User: The target is a DUF2249 domain-containing protein from Gammaproteobacteria: MGEVLLDVSALEAPEPLQRAIEAALALREGQYLRMHHRMRPVHLYPWLASEGFASDTRRHGEDCEVFIWRQDDTPAQRAAEAAASALPHWRE

The starting binder is a nanobody, numbered sequentially along its chain: QLQLVESGGGLVQAGGSMRLSCAASRNMFNYTLGWHRQAPGKQRELVAKIVFTMASYADSVKGRFTISRDNTKNTVYLQMNSLKVEDTAVYYCAAEDILTLETYWGQGTQVTVSS

The predicted pose of the binder on its target:
């Protein structure tokens, strides 16, 4: 339904954090963010939780895909989890 | 340690306007900045917040209040228009570090709206 794409893999810190936060806050009902990133955005996760967002981080080649949605948005959660399921979990 | 000092409060008649300022002791770029208020006998409530370019507002103030920031002056503002008696409260400035989630508060400034 509402996938929003954001590729920050070529950006230098701190720009990926700013772009991710702005995109998450712009999510409308039923939308989820799919963010392509060179590494796990470890500083983003506490902020997401504090602002009422959920996330699912998956592996995409040598990079990662971070799926982000408002935690009370059930349609967005279902869509994000469906899209994320096509990718392997981030594991080392 | 981040220190916050509010100013600009006072007495204003209903329908009037007022601008609050909050000066920070250092750069606020990587902070979520906010204004909260507490009316007598009530719990403190979020009024407005801004992070980077994204502002949000409580429903009770949408269209009447505007939060803004000037990073060169380390200052965040609350422009309050079309004031109502129910806007009477102590207004607090808050800053939350985006990375650590540590929150800093000012001491507050009184806003009184008379009918």

Reply: All structures and binding outcomes here come from computed models of the complex, not from measurements.

User: Classify the predicted effect of V51Y+I98H on binding as increased, decreased or unchanged.

Reply: Greatly decreased, by prediction. In the starting binder, Val51 rests against target Ile21, while Ile98 grazes target Leu17, Ile21 and Trp47. The variant has no reliable placement on the target. Larger, more polar rings may suit this hydrophobic patch poorly, though the two effects cannot be separated.

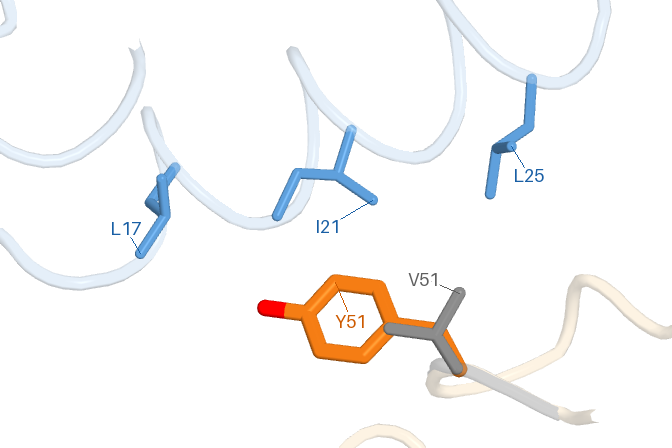
V51Y is overlaid on the earlier pose near target Leu17, Ile21 and Leu25, with the old side chain gray, the new one orange and target residues blue. The close-ups each come from a single predicted structure, whose polar contacts are dashed; the text follows the consensus of the predictions, so the two can differ.

User: How does T53M+I98N compare with the starting design in predicted affinity?

Reply: It is predicted to fall far short. Binder Thr53 hydrogen-bonds to target Glu22, which a methionine side chain cannot do, and Asn98 brings a polar amide to hydrophobic surroundings. Either could matter, but the modelled complex is too uncertain to show new contacts.

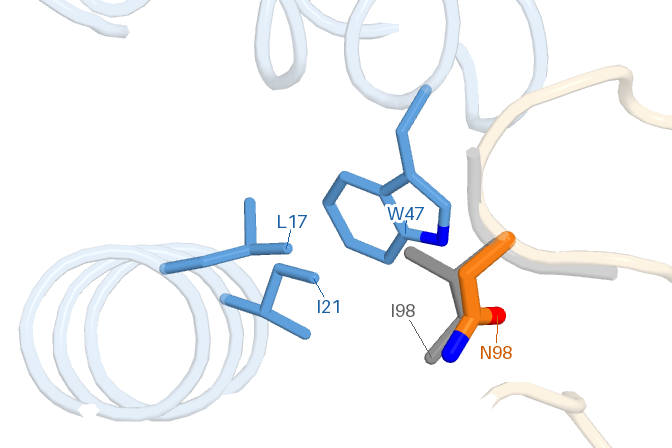
I98N is overlaid on the earlier pose beside target Leu17, Ile21 and Trp47.

User: Could F29T+E96R cost the binder some of its grip?

Reply: No, the predicted grip tightens, making this the best design so far. Binder Glu96 sits close to the like-charged target Glu51, whereas Arg96 forms a salt bridge with it. Binder Phe29 brushes target Gln18, and Thr29 makes no lasting contact. Elsewhere, binder Thr53 adds a backbone hydrogen bond to target Glu22, and binder Ile98 settles against target Ile21. Turning repulsion into attraction is a plausible explanation, although neither substitution is tested alone.

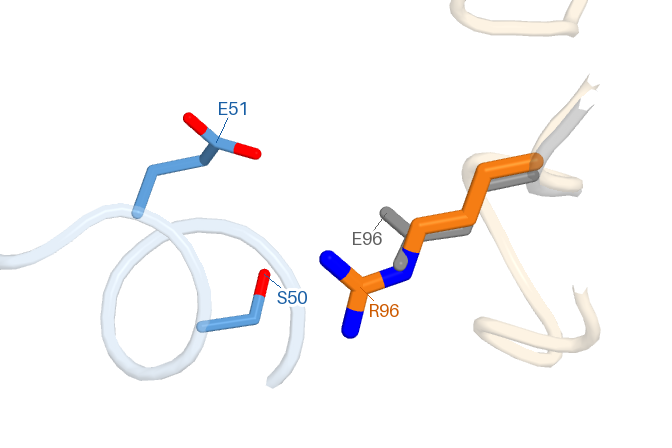
E96R is shown with target Ser50 and Glu51.

User: Claim: V51I+I98T and the best design so far bind about equally. True or false?

Reply: False; the variant is predicted to bind far worse. Before the change, binder Val51 and Ile98 both lean on target Ile21, with Ile98 also reaching target Trp47. Afterwards, no dependable arrangement emerges. Extra bulk at 51 or a smaller, more polar side chain at 98 could disturb that shared packing.

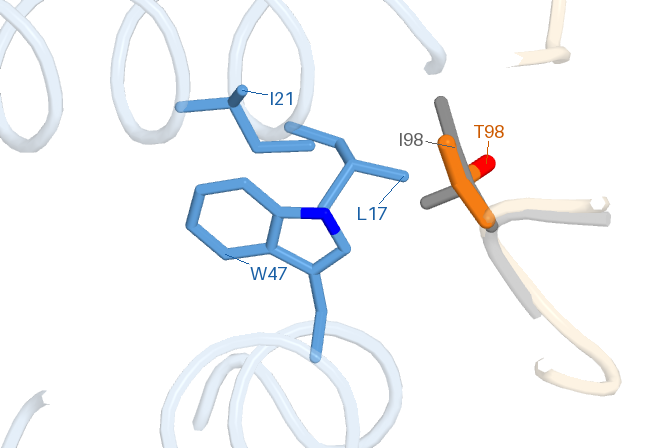
I98T is shown with target Leu17, Ile21 and Trp47.

User: How's binding affected by F52Y+T53Y?

Reply: Negatively, in the prediction. Binder Phe52 lies across target Gln18, Ile21 and Glu22, while Tyr52 keeps only the first two. Binder Tyr53 loses the hydrogen bonds that threonine makes to that same glutamate. Both positions thus let go of target Glu22, which may explain the decline.

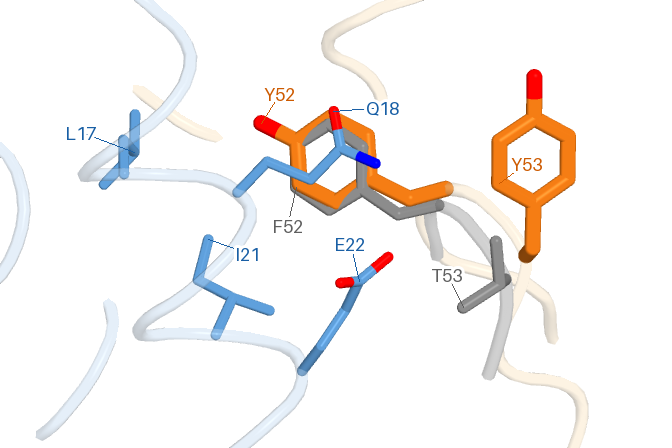
F52Y+T53Y is shown with target Leu17, Gln18, Ile21 and Glu22.

User: State whether F52S+L99Q is favourable or unfavourable for binding.

Reply: Strongly unfavourable, as computed. Serine removes the binder's Phe52 ring from the target helix bearing Gln18, Ile21 and Glu22, and glutamine replaces binder Leu99, which rests on target His43. The variant cannot be placed with confidence, perhaps because two nonpolar contacts are given up together.

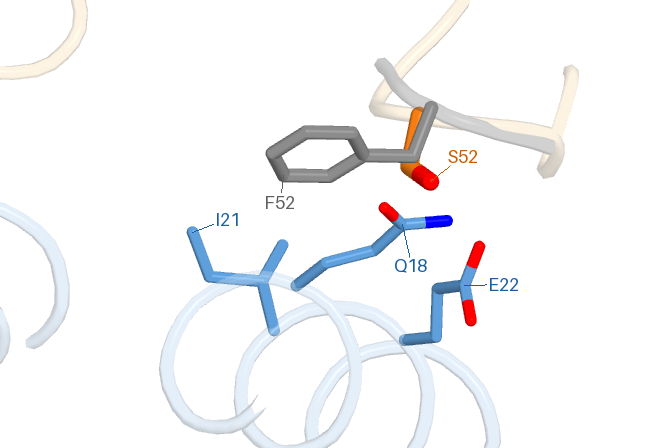
F52S is overlaid on the earlier pose near target Gln18, Ile21 and Glu22.

User: Is binding increased, decreased or unchanged with M28I+T29F?

Reply: Predicted binding is increased, and this becomes the best design so far. Neither methionine nor isoleucine at binder position 28 holds a contact with the target. Restoring Phe29 brings back a light touch on target Gln18 that threonine lacks. So small a contact hardly explains the gain, and the credit cannot be divided.

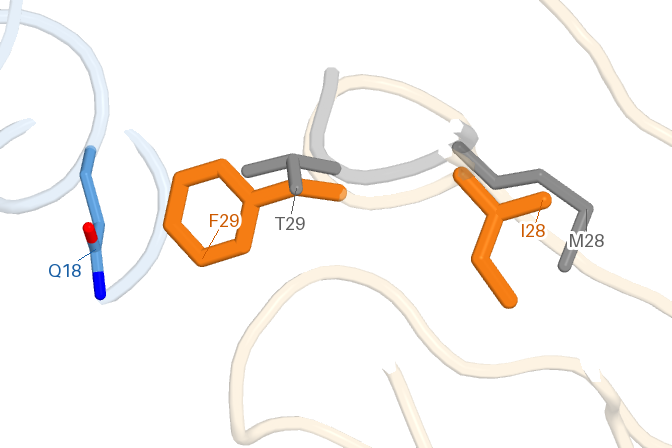
M28I+T29F is shown with target Gln18.

User: How does the affinity of R96Y compare with that of the best design so far?

Reply: Its predicted affinity falls far short. Tyrosine cannot form the salt bridge between binder Arg96 and target Glu51, and no trustworthy complex results. The starting design docks even with glutamate here, so losing the positive charge may be only part of the cause; the rigid ring may also fit badly.

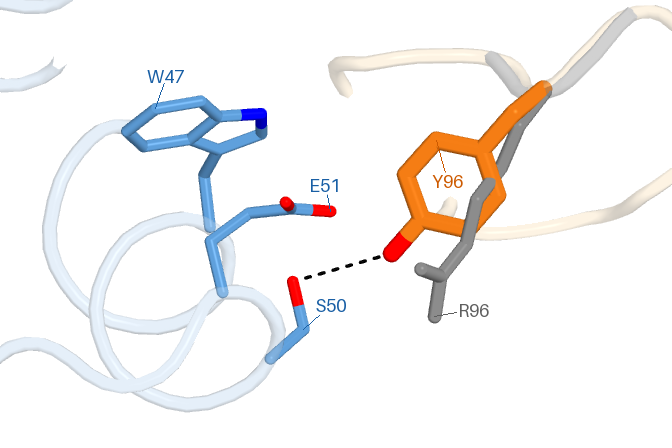
R96Y is shown with target Trp47, Ser50 and Glu51.

User: Could I98T alone loosen the binder's hold?

Reply: Yes, the modelled hold loosens sharply. Binder Ile98 spans target Ile21 and Trp47, and with threonine the binder finds no convincing position. A shorter side chain carrying a hydroxyl probably fills this hydrophobic space poorly. This substitution is enough to cause a large predicted loss without V51I.

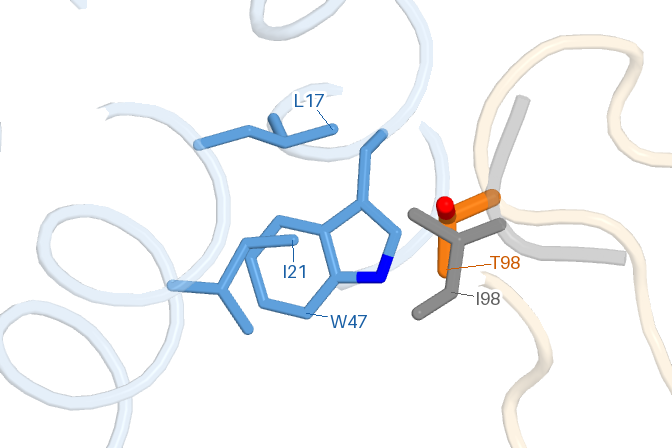
I98T is shown with target Leu17, Ile21 and Trp47.

User: True or false: N30L binds about as well as the best design so far.

Reply: False; it is predicted to bind better and is carried forward. Binder Asn30, in CDR1, has no consistent partner, whereas Leu30 packs against Pro14 in a target loop. Neighbouring binder Phe29 also sits more fully on target Gln18. Leucine suits proline's nonpolar ring, so the gain probably comes from extending the packed surface.

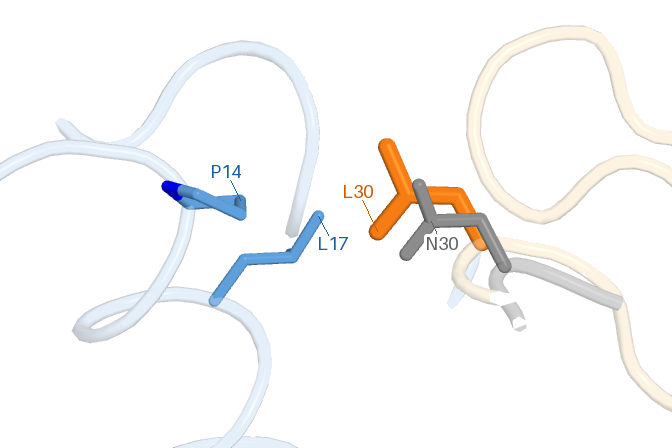
N30L is shown with target Pro14 and Leu17.

User: How does L101F affect binding?

Reply: Negatively, according to the model. Binder Leu101 lies against target Pro46 and Trp47. Phe101 keeps both and adds target Ser50, so the contacts do not explain the loss. Touching more of the target need not mean fitting it better.

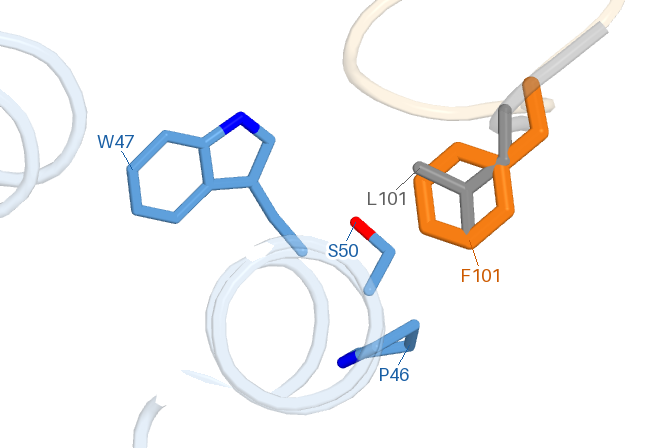
L101F is shown with target Pro46, Trp47 and Ser50.

User: Is F52Q favourable or unfavourable for binding?

Reply: Highly unfavourable, by prediction. Binder Phe52 covers target Gln18, Ile21 and Glu22, while the glutamine variant has no well-defined binding mode. A flexible, polar side chain presumably cannot replace a flat hydrophobic face against this helix.

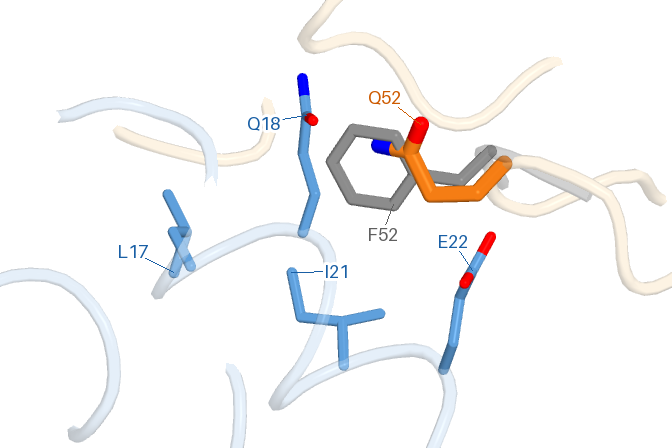
F52Q is shown with target Leu17, Gln18, Ile21 and Glu22.

User: Classify binding with L99P as increased, decreased or unchanged.

Reply: Decreased, as modelled. Binder Pro99 still meets target His43, as leucine does, but binder Leu101 loses target Trp47 and binder Phe29 loses target Gln18. Proline restricts the backbone, so it may reshape CDR3 and shift contacts well beyond its own position.

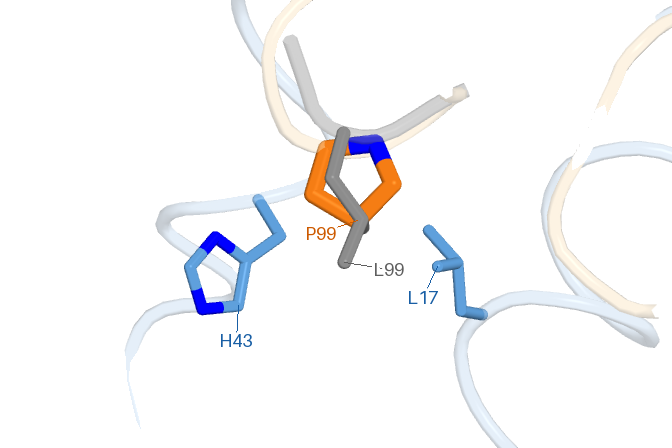
L99P is shown with target Leu17 and His43.

User: Where does T53S stand in affinity against the best design so far?

Reply: It matches it closely in the prediction, so Thr53 stays. Serine keeps the hydrogen bond to target Glu22 and adds one through the backbone, while binder Phe29 slips off target Gln18. The hydroxyl shared by serine and threonine seems to matter more than threonine's methyl group.

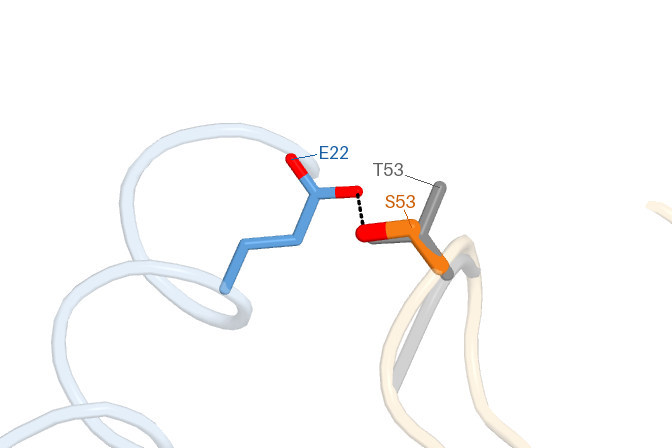
T53S is shown with target Glu22.

User: Might F52W cost the binder some grip?

Reply: Yes, the predicted grip weakens greatly. Binder Trp52 contacts target Gln18, Ile21 and Glu22 just as phenylalanine does, yet binder Phe29 and Leu30 lose their packing on target Gln18 and Pro14, respectively. The larger ring may be accommodated only by displacing CDR1.

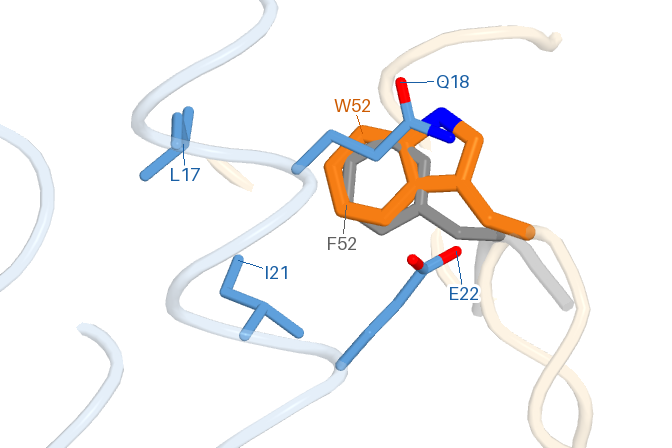
F52W is shown with target Leu17, Gln18, Ile21 and Glu22.

User: Claim: F52L leaves binding about the same. True or false?

Reply: False; it is expected to bind far worse. With leucine replacing the binder's ring over target Gln18, Ile21 and Glu22, the docking becomes uncertain. Since tryptophan also fares badly, hydrophobicity alone seems insufficient, and the site appears to favour phenylalanine's size and shape.

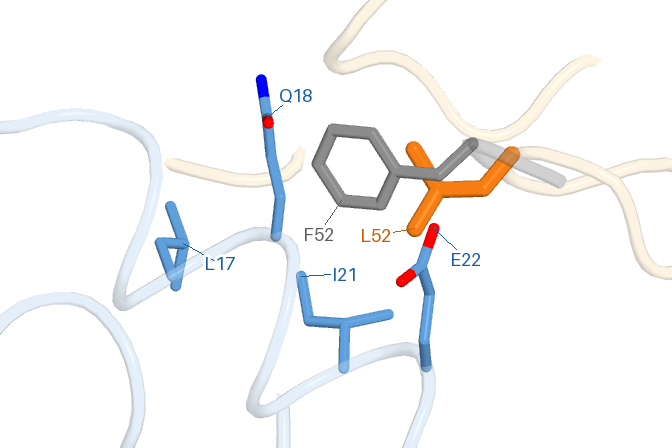
F52L is shown with target Leu17, Gln18, Ile21 and Glu22.

User: What does I98Y do to binding?

Reply: It lowers predicted binding severely. Binder Ile98 fits against target Ile21 and Trp47, but the tyrosine variant yields no credible complex. Its ring may be too bulky. Taken with the threonine result, this suggests a space suited to a medium-sized aliphatic side chain.

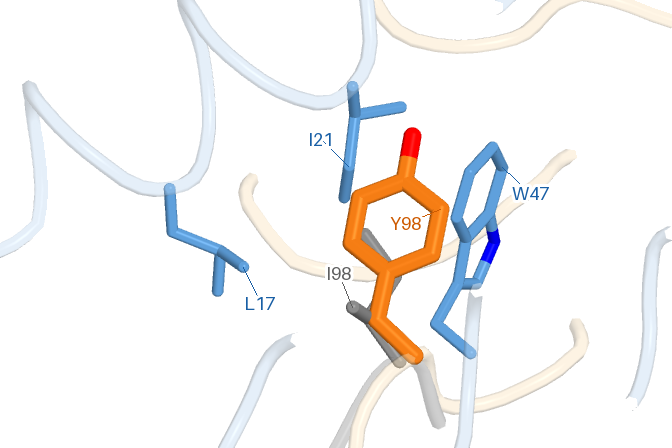
I98Y is shown with target Leu17, Ile21 and Trp47.

User: State whether F29A is favourable or unfavourable.

Reply: Unfavourable for predicted binding. In the best design so far, binder Phe29 rests on target Pro14 and Gln18, and alanine holds neither. Binder Leu30 also loses target Pro14, and binder Ile98 loses target Ile21, suggesting that the ring helps seat other parts of the interface.

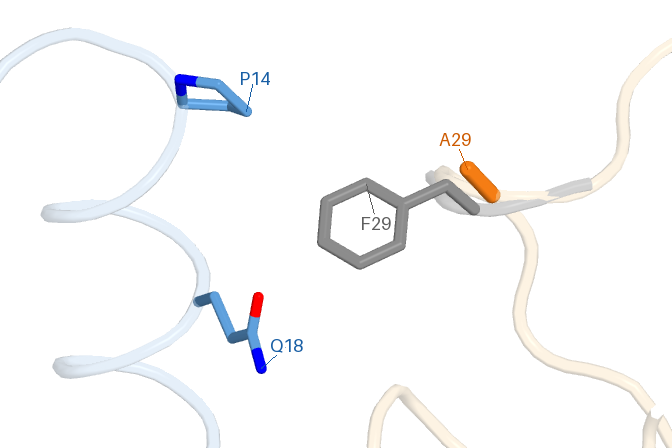
F29A is shown with target Pro14 and Gln18.

User: Does I98L+L101G leave binding increased, decreased or unchanged?

Reply: Greatly decreased, in the computed complex. Binder Leu98 keeps isoleucine's contacts with target Ile21 and Trp47, while Gly101 gives up leucine's packing on target Pro46 and Trp47. The binder also loses Arg96's salt bridge to target Glu51, Phe29's contact with target Gln18 and Met54's with target Ala26. Glycine may loosen CDR3, but altered branching at 98 could contribute too.

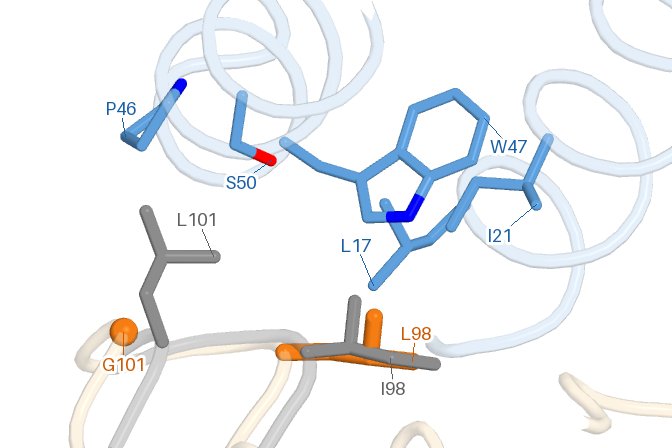
I98L+L101G is shown with target Leu17, Ile21, Pro46, Trp47 and Ser50.

User: Which design is best overall?

Reply: The one carrying M28I+N30L+E96R, with Phe29 as in the starting binder. Its interface is modelled confidently, and it is predicted to bind far better than the start.

Its sequence is: QLQLVESGGGLVQAGGSMRLSCAASRNIFLYTLGWHRQAPGKQRELVAKIVFTMASYADSVKGRFTISRDNTKNTVYLQMNSLKVEDTAVYYCAARDILTLETYWGQGTQVTVSS

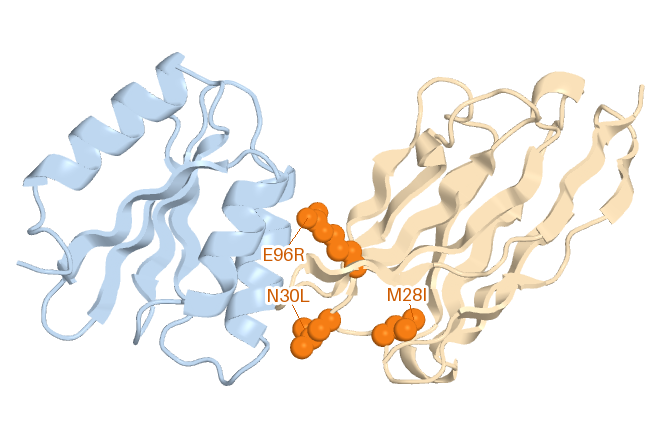
The final complex is shown with the target pale blue, the binder pale orange and the side chains of M28I+N30L+E96R as orange spheres.

User: What does this target want from a binder?

Reply: The predictions favour a closely fitted hydrophobic centre around target Ile21, with phenylalanine at binder position 52 and isoleucine at 98, which also reaches target Trp47. Binder Val51 joins that centre and binder Met54 covers target Glu22, Leu25 and Ala26, though neither is varied alone.

Around it, they favour partners for the target's acidic residues. Target Glu22 takes a hydrogen bond from a small hydroxyl side chain, threonine or serine, at binder position 53. Target Glu51 pairs with the positive charges of binder Lys49 and Arg96. Nonpolar packing completes the interface: binder Phe29 and Leu30 on target Pro14, binder Leu99 on target His43, and binder Leu101 on target Pro46 and Trp47.

On the binder, the predictions argue against smaller, larger or polar replacements at 52, polar or bulky ones at 98, tyrosine and probably a negative charge at 96, proline at 99 and alanine at 29. At 101, phenylalanine is disfavoured and glycine is suspect. A substitution can keep all its local contacts and still disturb others, so it needs judging across the whole interface.